# A nanobody against a Halieaceae GFA family protein

A methionine, set in a strand just after two loop prolines, marked the site that this nanobody (VHH) faced on its target, a GFA family protein from Halieaceae. Every structure and binding verdict here came from computation, not experiment.

Target sequence, possibly one domain of the protein: MDGIGGFATGHCACGDISYRMLSPPMIVHCCHCSWCQRETGSAFAVNALIERDRLEIDSSPVETTRRPSASGQGQTVHSCPRCRTVLWSHYNYAGIGAKIAFVRAGTLDDPGLAPPDVHIFTSTKQSWLPLPGNSLAYPE

Starting nanobody: EVQLVESGGGVVQPGGSLRLSCVASRILSSMIAMAWYRQTPGNQRDWLATITIRDVTYYADSVKGRFTVSRDNAKNTVYLQMNSLRPEDTALYYCRDDFLDYWGQGTLVTVSS

This is the structural model for those sequences.
């Protein structure tokens, strides 16, 4: 899709669920919180934040589960029912939080399109992982 | 943590105007969405307006056309311009990081003759 096809596409590990980001993300977070580490089995999660109305998802079913959030208000997580790849999530509370999708950047067809703009929850960042010297970073 | 400090509240007559300010302790260009809420005694906080990092604005129906939210990244400040004020706009006004759920302490607006 020329020009109107948006910024990027992505899919789950098995390919059953795919999506398209219609614009660049608002911001890309690298989250070092302990919940993200446990949930991913990795040192961090990288999320490209975008308005839900700029995220097109094909009509294939996506499994939704609720998870605790740092705020305690919970998130709805969307994953592939077959391969369990987490694709995106959003907060459950009223206001803008429910309107912003956290797209798991590793599910992009080209993850290099979403380098982190900011590192958050660095108070629990693994000490063996150095950040670039000019990184914007917050302990929480 | 994010610290938010509101200012600009005061006493104004019906039909008057006020501009509220909210100064953030984080770089505003890294904050996803900033919002204004208000609260009257005995009631929940009511959402009024939101401005996103892309400068997209949203308004509650009760304030559309009267209130304008804006931001100035160089001053690290979010504003709420309130026009055509009515007695029912009397409340404690809060600035909120609507994404991380941090609140300021509030600034009081009283609309009375």
């Amino acid at each position: 899709m020329d020009g109107i096809g948006g910024f990027a596409t992505g899919h789950c590990a098995c390919g059953d669920i795919s999506y398209r980001m219609l614009s660049p993300p608002m911001i890309v977070h690298c989250c070092h919180c302990s919940w993200c580490q446990r949930e991913t089995g990795s040192a961090f999660a990288v999320n490209a934040l975008i308005e839900r109305d700029r995220l097109e998802i094909d009509s294939s079913p996506v499994e939704t589960t609720r998870r605790p959030s740092a705020s305690g208000q919970g998130q709805t997580v969307h994953s592939c029912p077959r391969c369990r790849t987490v694709l995106w999530s959003h907060y459950n509370y009223a206001g803008i939080g429910a309107k912003i999708a956290f797209v798991r950047a590793g599910t992009l067809d080209d993850p290099g399109l979403a380098p982190p703009d900011v590192h958050i929850f660095t108070s629990t960042k693994q000490s063996w992982l150095p950040l670039p010297g000019n990184s914007l970073a917050y302990p929480e | 943590e994010v610290q938010l400090v509101e200012s600009g509240g005061g006493v104004v007559q019906p039909g008057g105007s006020l501009r509220l300010s909210c100064v953030a302790s984080r770089i505003l260009s890294s904050m996803i969405a900033m919002a204004w809420y208000r609260q009257t005694p005995g009631n929940q906080r009511d959402w009024l307006a939101t401005i996103t990092i892309r400068d997209v604005t949203y308004y509650a129906d009760s304030v559309k056309g009267r209130f304008t939210v804006s931001r100035d990244n160089a001053k690290n400040t979010v504003y709420l311009q309130m026009n055509s004020l009515r007695p029912e706009d009397t409340a404690l006004y809060y600035c909120r990081d609507d994404f991380l759920d941090y609140w300021g302490q509030g600034t009081l607006v009283t609309v009375s003759s």

Residues were numbered sequentially along each chain, not by an antibody scheme. Each candidate was built from and compared with the best design so far, called the reference.

## The CDR1 and CDR3 surface

The first candidate combined I32V and F99Y. The binder's Ile32, in CDR1, had rested on target Leu49, and its Phe99, in CDR3, on target His29, Tyr91 and Phe102. Per the model, the pair probably left recognition of the target intact. Val32 still met Leu49, while Tyr99 kept the old partners, reached Leu49 and Ile120, and hydrogen-bonded to His29. The added contacts brought no net gain, and the reference stayed.

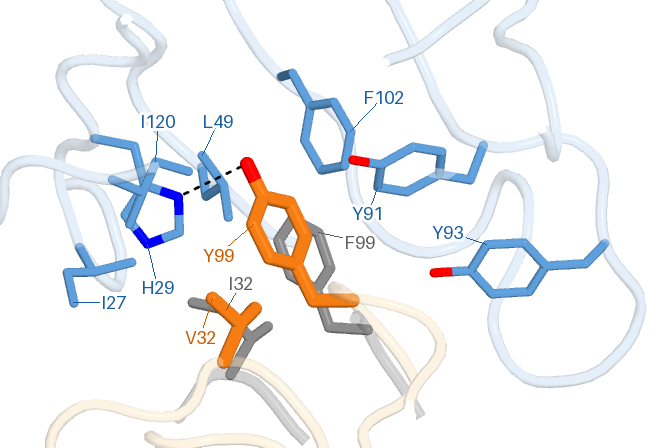
I32V and F99Y near target His29, Leu49, Tyr91 and Phe102, with old side chains in gray, new ones in orange and target residues in blue. Throughout, dashed lines are the polar contacts of just the one model drawn; the text follows the consensus of the predictions, so the two can differ.

F99V replaced the same ring, which lay against target His29, Tyr91 and Phe102, with a small branched side chain. With it applied, predicted contact with the target persisted unchanged. Val99 kept only Phe102 of those partners, but its backbone hydrogen-bonded to target Tyr93. A ring seemed dispensable here, and the mutation was not kept.

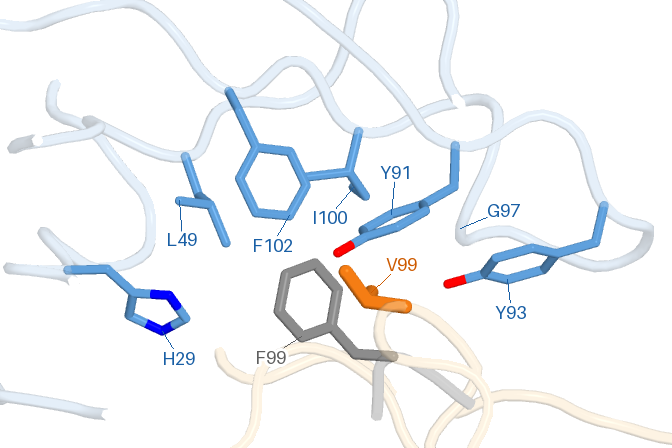
F99V beside target His29, Tyr91, Tyr93 and Phe102.

S30D, I53V and D98S came together. The binder's Ser30 had packed against and hydrogen-bonded to target Tyr138, its Ile53 had touched target Met26 and Ile27, and its Asp98 had hydrogen-bonded to target Tyr93 and the Ile96 backbone. The modelled complex was likely looser than with the reference. Asp30 kept only the hydrogen bond, Val53 reached only Met26, and Ser98 merely leaned on Ile96. Any of these losses could have mattered, and the set was dropped.

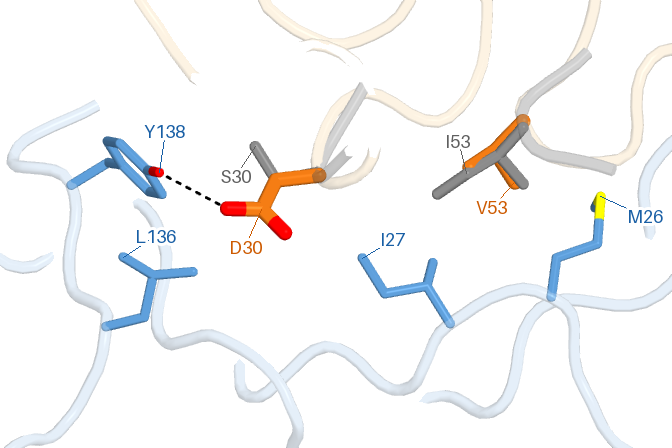
S30D and I53V with target Met26, Ile27 and Tyr138.

The next candidate paired S30R with A33L in CDR1, where Ser30 had engaged target Tyr138 and Ala33 had touched target Ile96. There was reason to expect stronger binding, and this became the reference. Arg30 only brushed target Ile27 and Asp117, whereas Leu33 reached target Ile100. The loop's contacts also shifted, with the backbone of binder Leu28 now bonding to Tyr138. Better filling of a hydrophobic patch was a plausible cause, though neither mutation was tested alone.

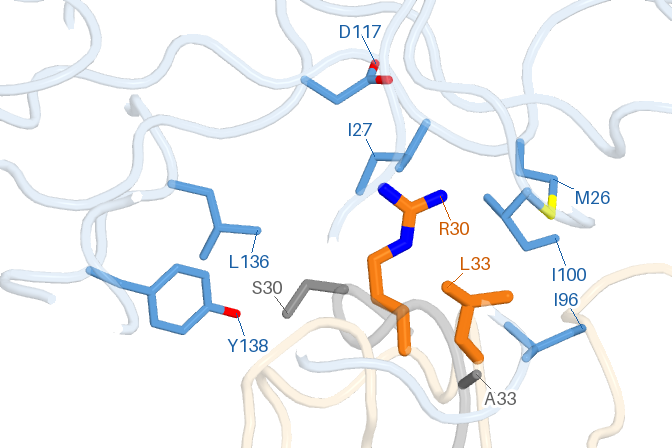
S30R and A33L among target Ile27, Ile96, Ile100, Asp117 and Tyr138.

## CDR2 at the charged edge

R54H altered a CDR2 arginine that had formed a salt bridge with target Glu51, hydrogen-bonded to target Ser23 and the Pro24 backbone, and packed on target Met26. It had also lain close to the target's own Arg54. In terms of predicted binding, the mutation was an improvement, and it was carried forward. His54 kept the Pro24 bond, packed on Pro25 and Met26, and hydrogen-bonded to both Glu51 and target Arg54. A largely neutral ring that can donate and accept hydrogen bonds probably suited this mixed-charge patch, avoiding the repulsion between arginines.

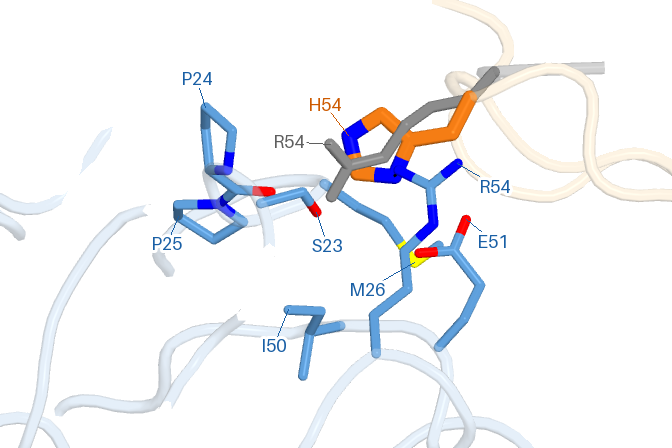
R54H against target Pro24, Pro25, Met26, Glu51 and Arg54.

## The rim and the hydrophobic patch

L28Y enlarged a CDR1 residue that had leaned on target Leu136. Per the model, recognition was probably unaffected. Tyr28 met the same leucine and nothing more, so the ring apparently had little to offer, and it was not adopted.

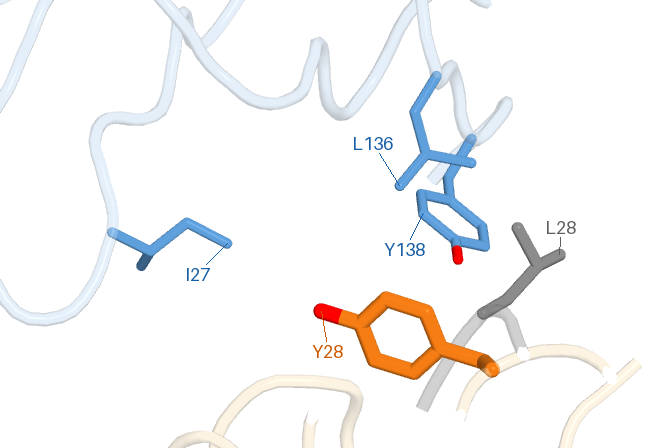
L28Y near target Ile27, Leu136 and Tyr138.

R30F and V56G followed. The binder's Arg30 had grazed target Ile27, Asp117 and Leu136, and its Val56 had rested on target Glu51. With both applied, contact with the target was expected to hold steady. Phe30 packed on Leu136, while Gly56 had no lasting partner. Either both positions mattered little or the effects cancelled, and the reference stood.

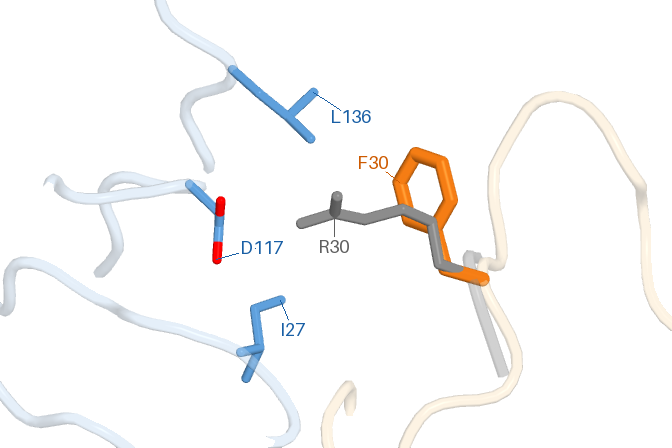
R30F beside target Ile27, Asp117 and Leu136.

L33M, V56N and L100K touched all three CDRs. The binder's Leu33 had by then nestled among target Met26, Tyr93, Ile96 and Ile100, its Val56 against Glu51, and its Leu100 against Tyr138. The predicted complex was likely far looser than with the reference, and the candidate was discarded. It could not be placed reliably on the target, so no new contacts could be read. Trading branched hydrophobic residues for flexible or polar ones may have been costly, but no single mutation could be blamed.

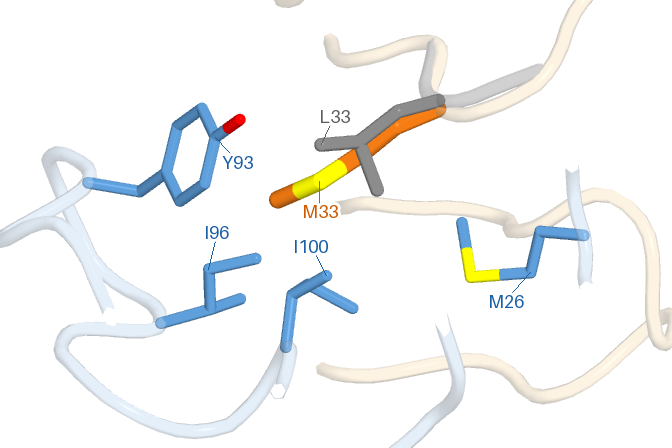
L33M laid onto the earlier design's pose, with target Met26, Tyr93, Ile96 and Ile100.

L100I rearranged the branching of the CDR3 leucine that lay on target Tyr138. There was reason to expect binding neither stronger nor weaker. The isoleucine met the same ring, suggesting that either aliphatic shape would serve, and leucine was retained.

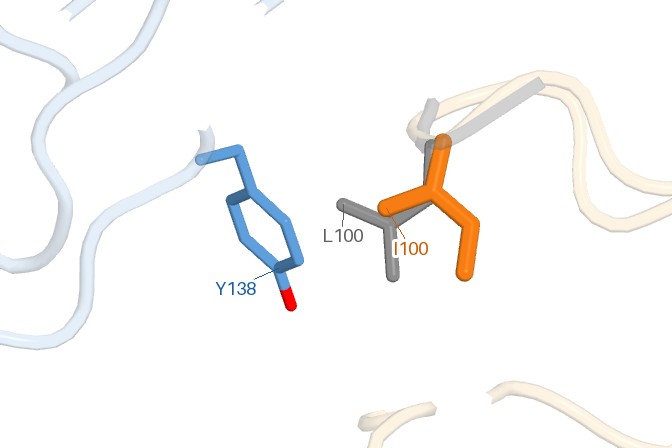
L100I against target Tyr138.

L33S, T50N and V56M changed the binder's Leu33, which sat in the patch around target Met26 and Tyr93, its Thr50 on target Ile96, and its Val56 on target Glu51. For predicted binding, this was neither a gain nor a loss, and the reference stayed. Ser33 only skimmed Met26 and Ile96, Asn50 held on to Ile96, and Met56 spread over target Glu51, Asp53 and Arg54. The methionine may have offset the lost packing, but leucine at 33 was evidently not essential.

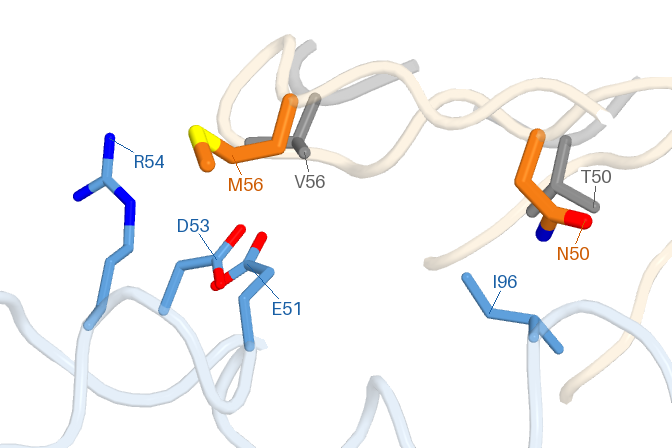
T50N and V56M with target Glu51, Asp53, Arg54 and Ile96.

## Around target Met26 and Ile27

I53P put a proline into CDR2, where the isoleucine had packed on target Met26. Per the model, it probably impaired recognition, and it was rejected. Pro53 still touched Met26, but the neighbouring His54 lost its hydrogen bond to target Arg54, and binder Phe99 slipped from target Ile27 toward His29. Proline's constrained backbone may have disturbed the seating of the loop.

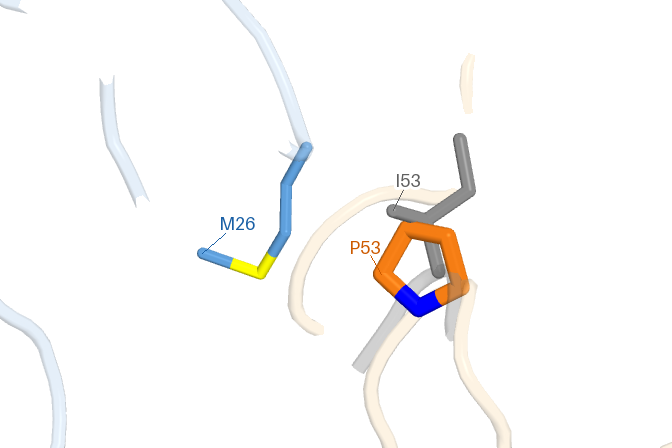
I53P beside target Met26.

L28I, S29Y and F99Y arrived together. The binder's Leu28 had touched target Leu136, its Ser29 had no regular partner, and its Phe99 now lay on target Ile27 and Leu49. With these applied, contact with the target was predicted to strengthen, and the candidate became the reference. Ile28 made no lasting contact, but Tyr29 covered target Ile27, Asp117, Val118 and Leu136. Tyr99 kept its partners and added packing and a hydrogen bond with target His29. F99Y had brought no gain in its earlier pairing, so the surface newly covered by Tyr29 was an attractive explanation, though it was not isolated.

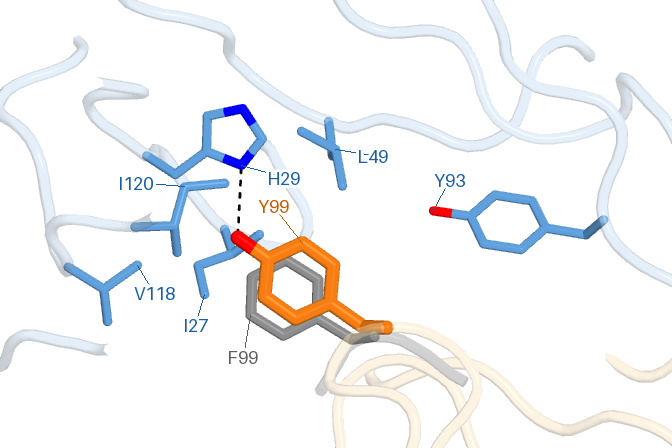
F99Y among target Ile27, His29 and Leu49.

L33I swapped in an isomer of the leucine then packed against target Met26, Tyr93 and Ile100. The modelled complex was likely looser than with the reference, so leucine stayed. Ile33 touched Ile96 in place of Tyr93, while binder His54 lost target Pro25 and binder Tyr58 lost Ile96. Branching nearer the backbone may have fitted poorly and shifted CDR2.

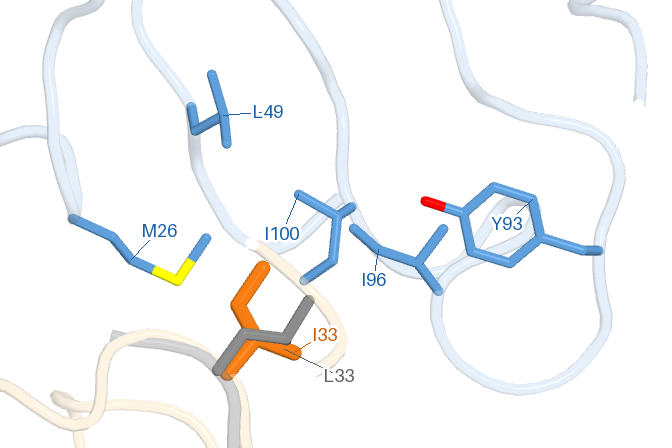
L33I with target Met26, Tyr93, Ile96 and Ile100.

I32M lengthened the CDR1 residue that now rested on target Ile27. There was reason to expect much weaker binding, and it was dropped. Met32 reached both Met26 and Ile27, but binder Leu33 lost Met26, His54 lost Pro25, and Leu100 lost Tyr138. Since valine had been tolerated earlier, the position probably needed a compact side chain that did not displace its neighbours.

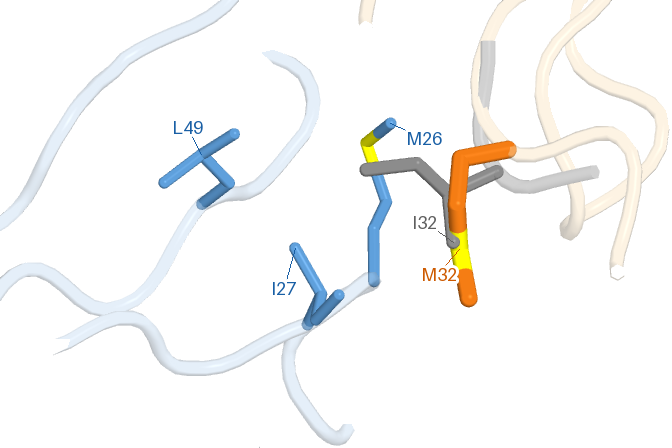
I32M near target Met26, Ile27 and Leu49.

I28L was combined with H54N. The binder's Ile28 had no stable contact, whereas its His54 had engaged target Pro24, Pro25, Met26, Glu51 and Arg54. In terms of predicted binding, the pair was a step backward and was not kept. Leu28 likewise found no partner, and Asn54 held only Glu51. The smaller amide probably could not span the patch as the ring had, although the change at 28 might have contributed.

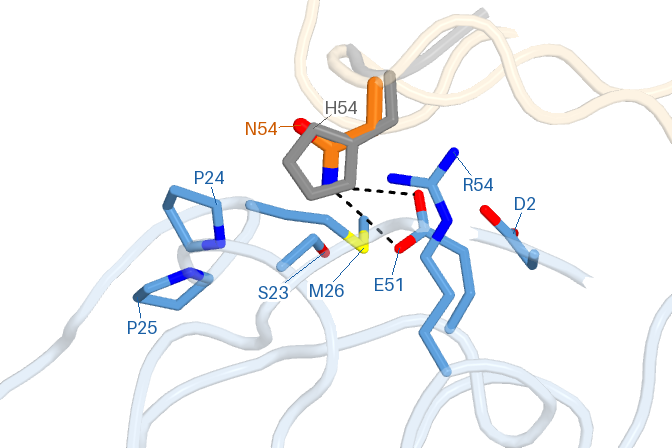
H54N with target Pro24, Pro25, Met26, Glu51 and Arg54.

L33F placed a ring where leucine had met target Met26, Tyr93 and Ile100. Per the model, it probably harmed recognition, and the reference stood. Phe33 touched only Met26 and Ile96, and again binder His54 lost Pro25 and binder Tyr58 lost Ile96. With serine tolerated in one combination, ill-fitting bulk here seemed more damaging than empty space.

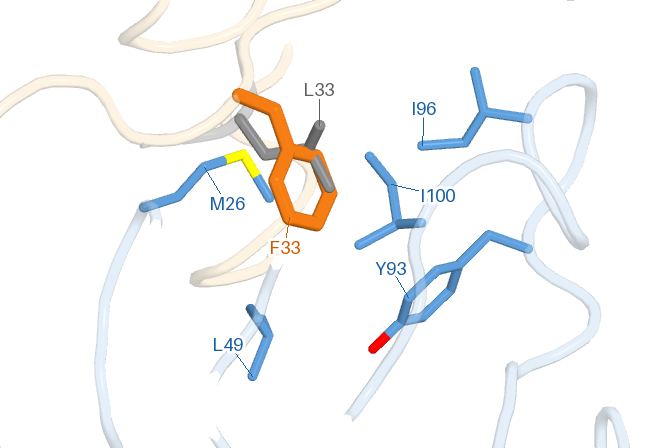
L33F among target Met26, Tyr93, Ile96 and Ile100.

## The whole interface

The best design carried L28I, S29Y, S30R, A33L, R54H and F99Y. It was predicted to bind far better than the starting nanobody, with a confidently modelled interface.

Final sequence: EVQLVESGGGVVQPGGSLRLSCVASRIIYRMILMAWYRQTPGNQRDWLATITIHDVTYYADSVKGRFTVSRDNAKNTVYLQMNSLRPEDTALYYCRDDYLDYWGQGTLVTVSS

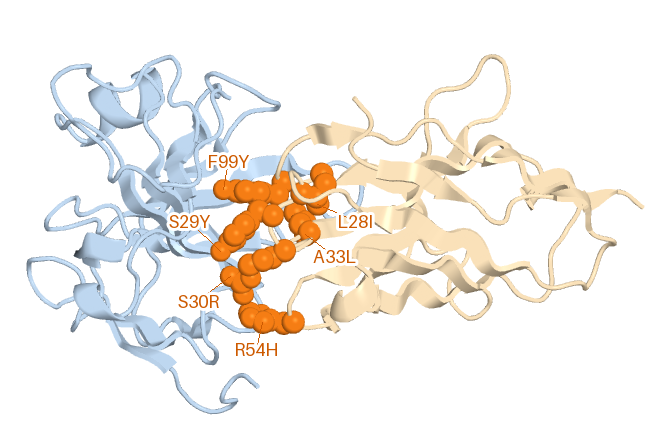
The final complex, with the target in pale blue, the binder in pale orange and the side chains that differ from the start as orange spheres.

The predictions favored close hydrophobic packing around target Met26 and Ile27, supplied by a compact branched residue at binder position 32, leucine at 33 and isoleucine at 53. At the charged edge they preferred histidine at binder position 54, bridging target Glu51 and Arg54. They also favored, as part of one combination, tyrosine at 29 over target Val118 and Leu136 and tyrosine at 99 against target His29. Binder Trp47, Thr50 and Tyr58 covered target Ile96, and an aliphatic residue at 100 met target Tyr138. Positions 28, 30 and 56 appeared more forgiving.

The computed outcomes argued against methionine at 32, isoleucine or phenylalanine at 33, proline at 53, and arginine or probably asparagine at 54. Above all, they disfavored side chains that picked up a local contact while pulling their neighbours off the target.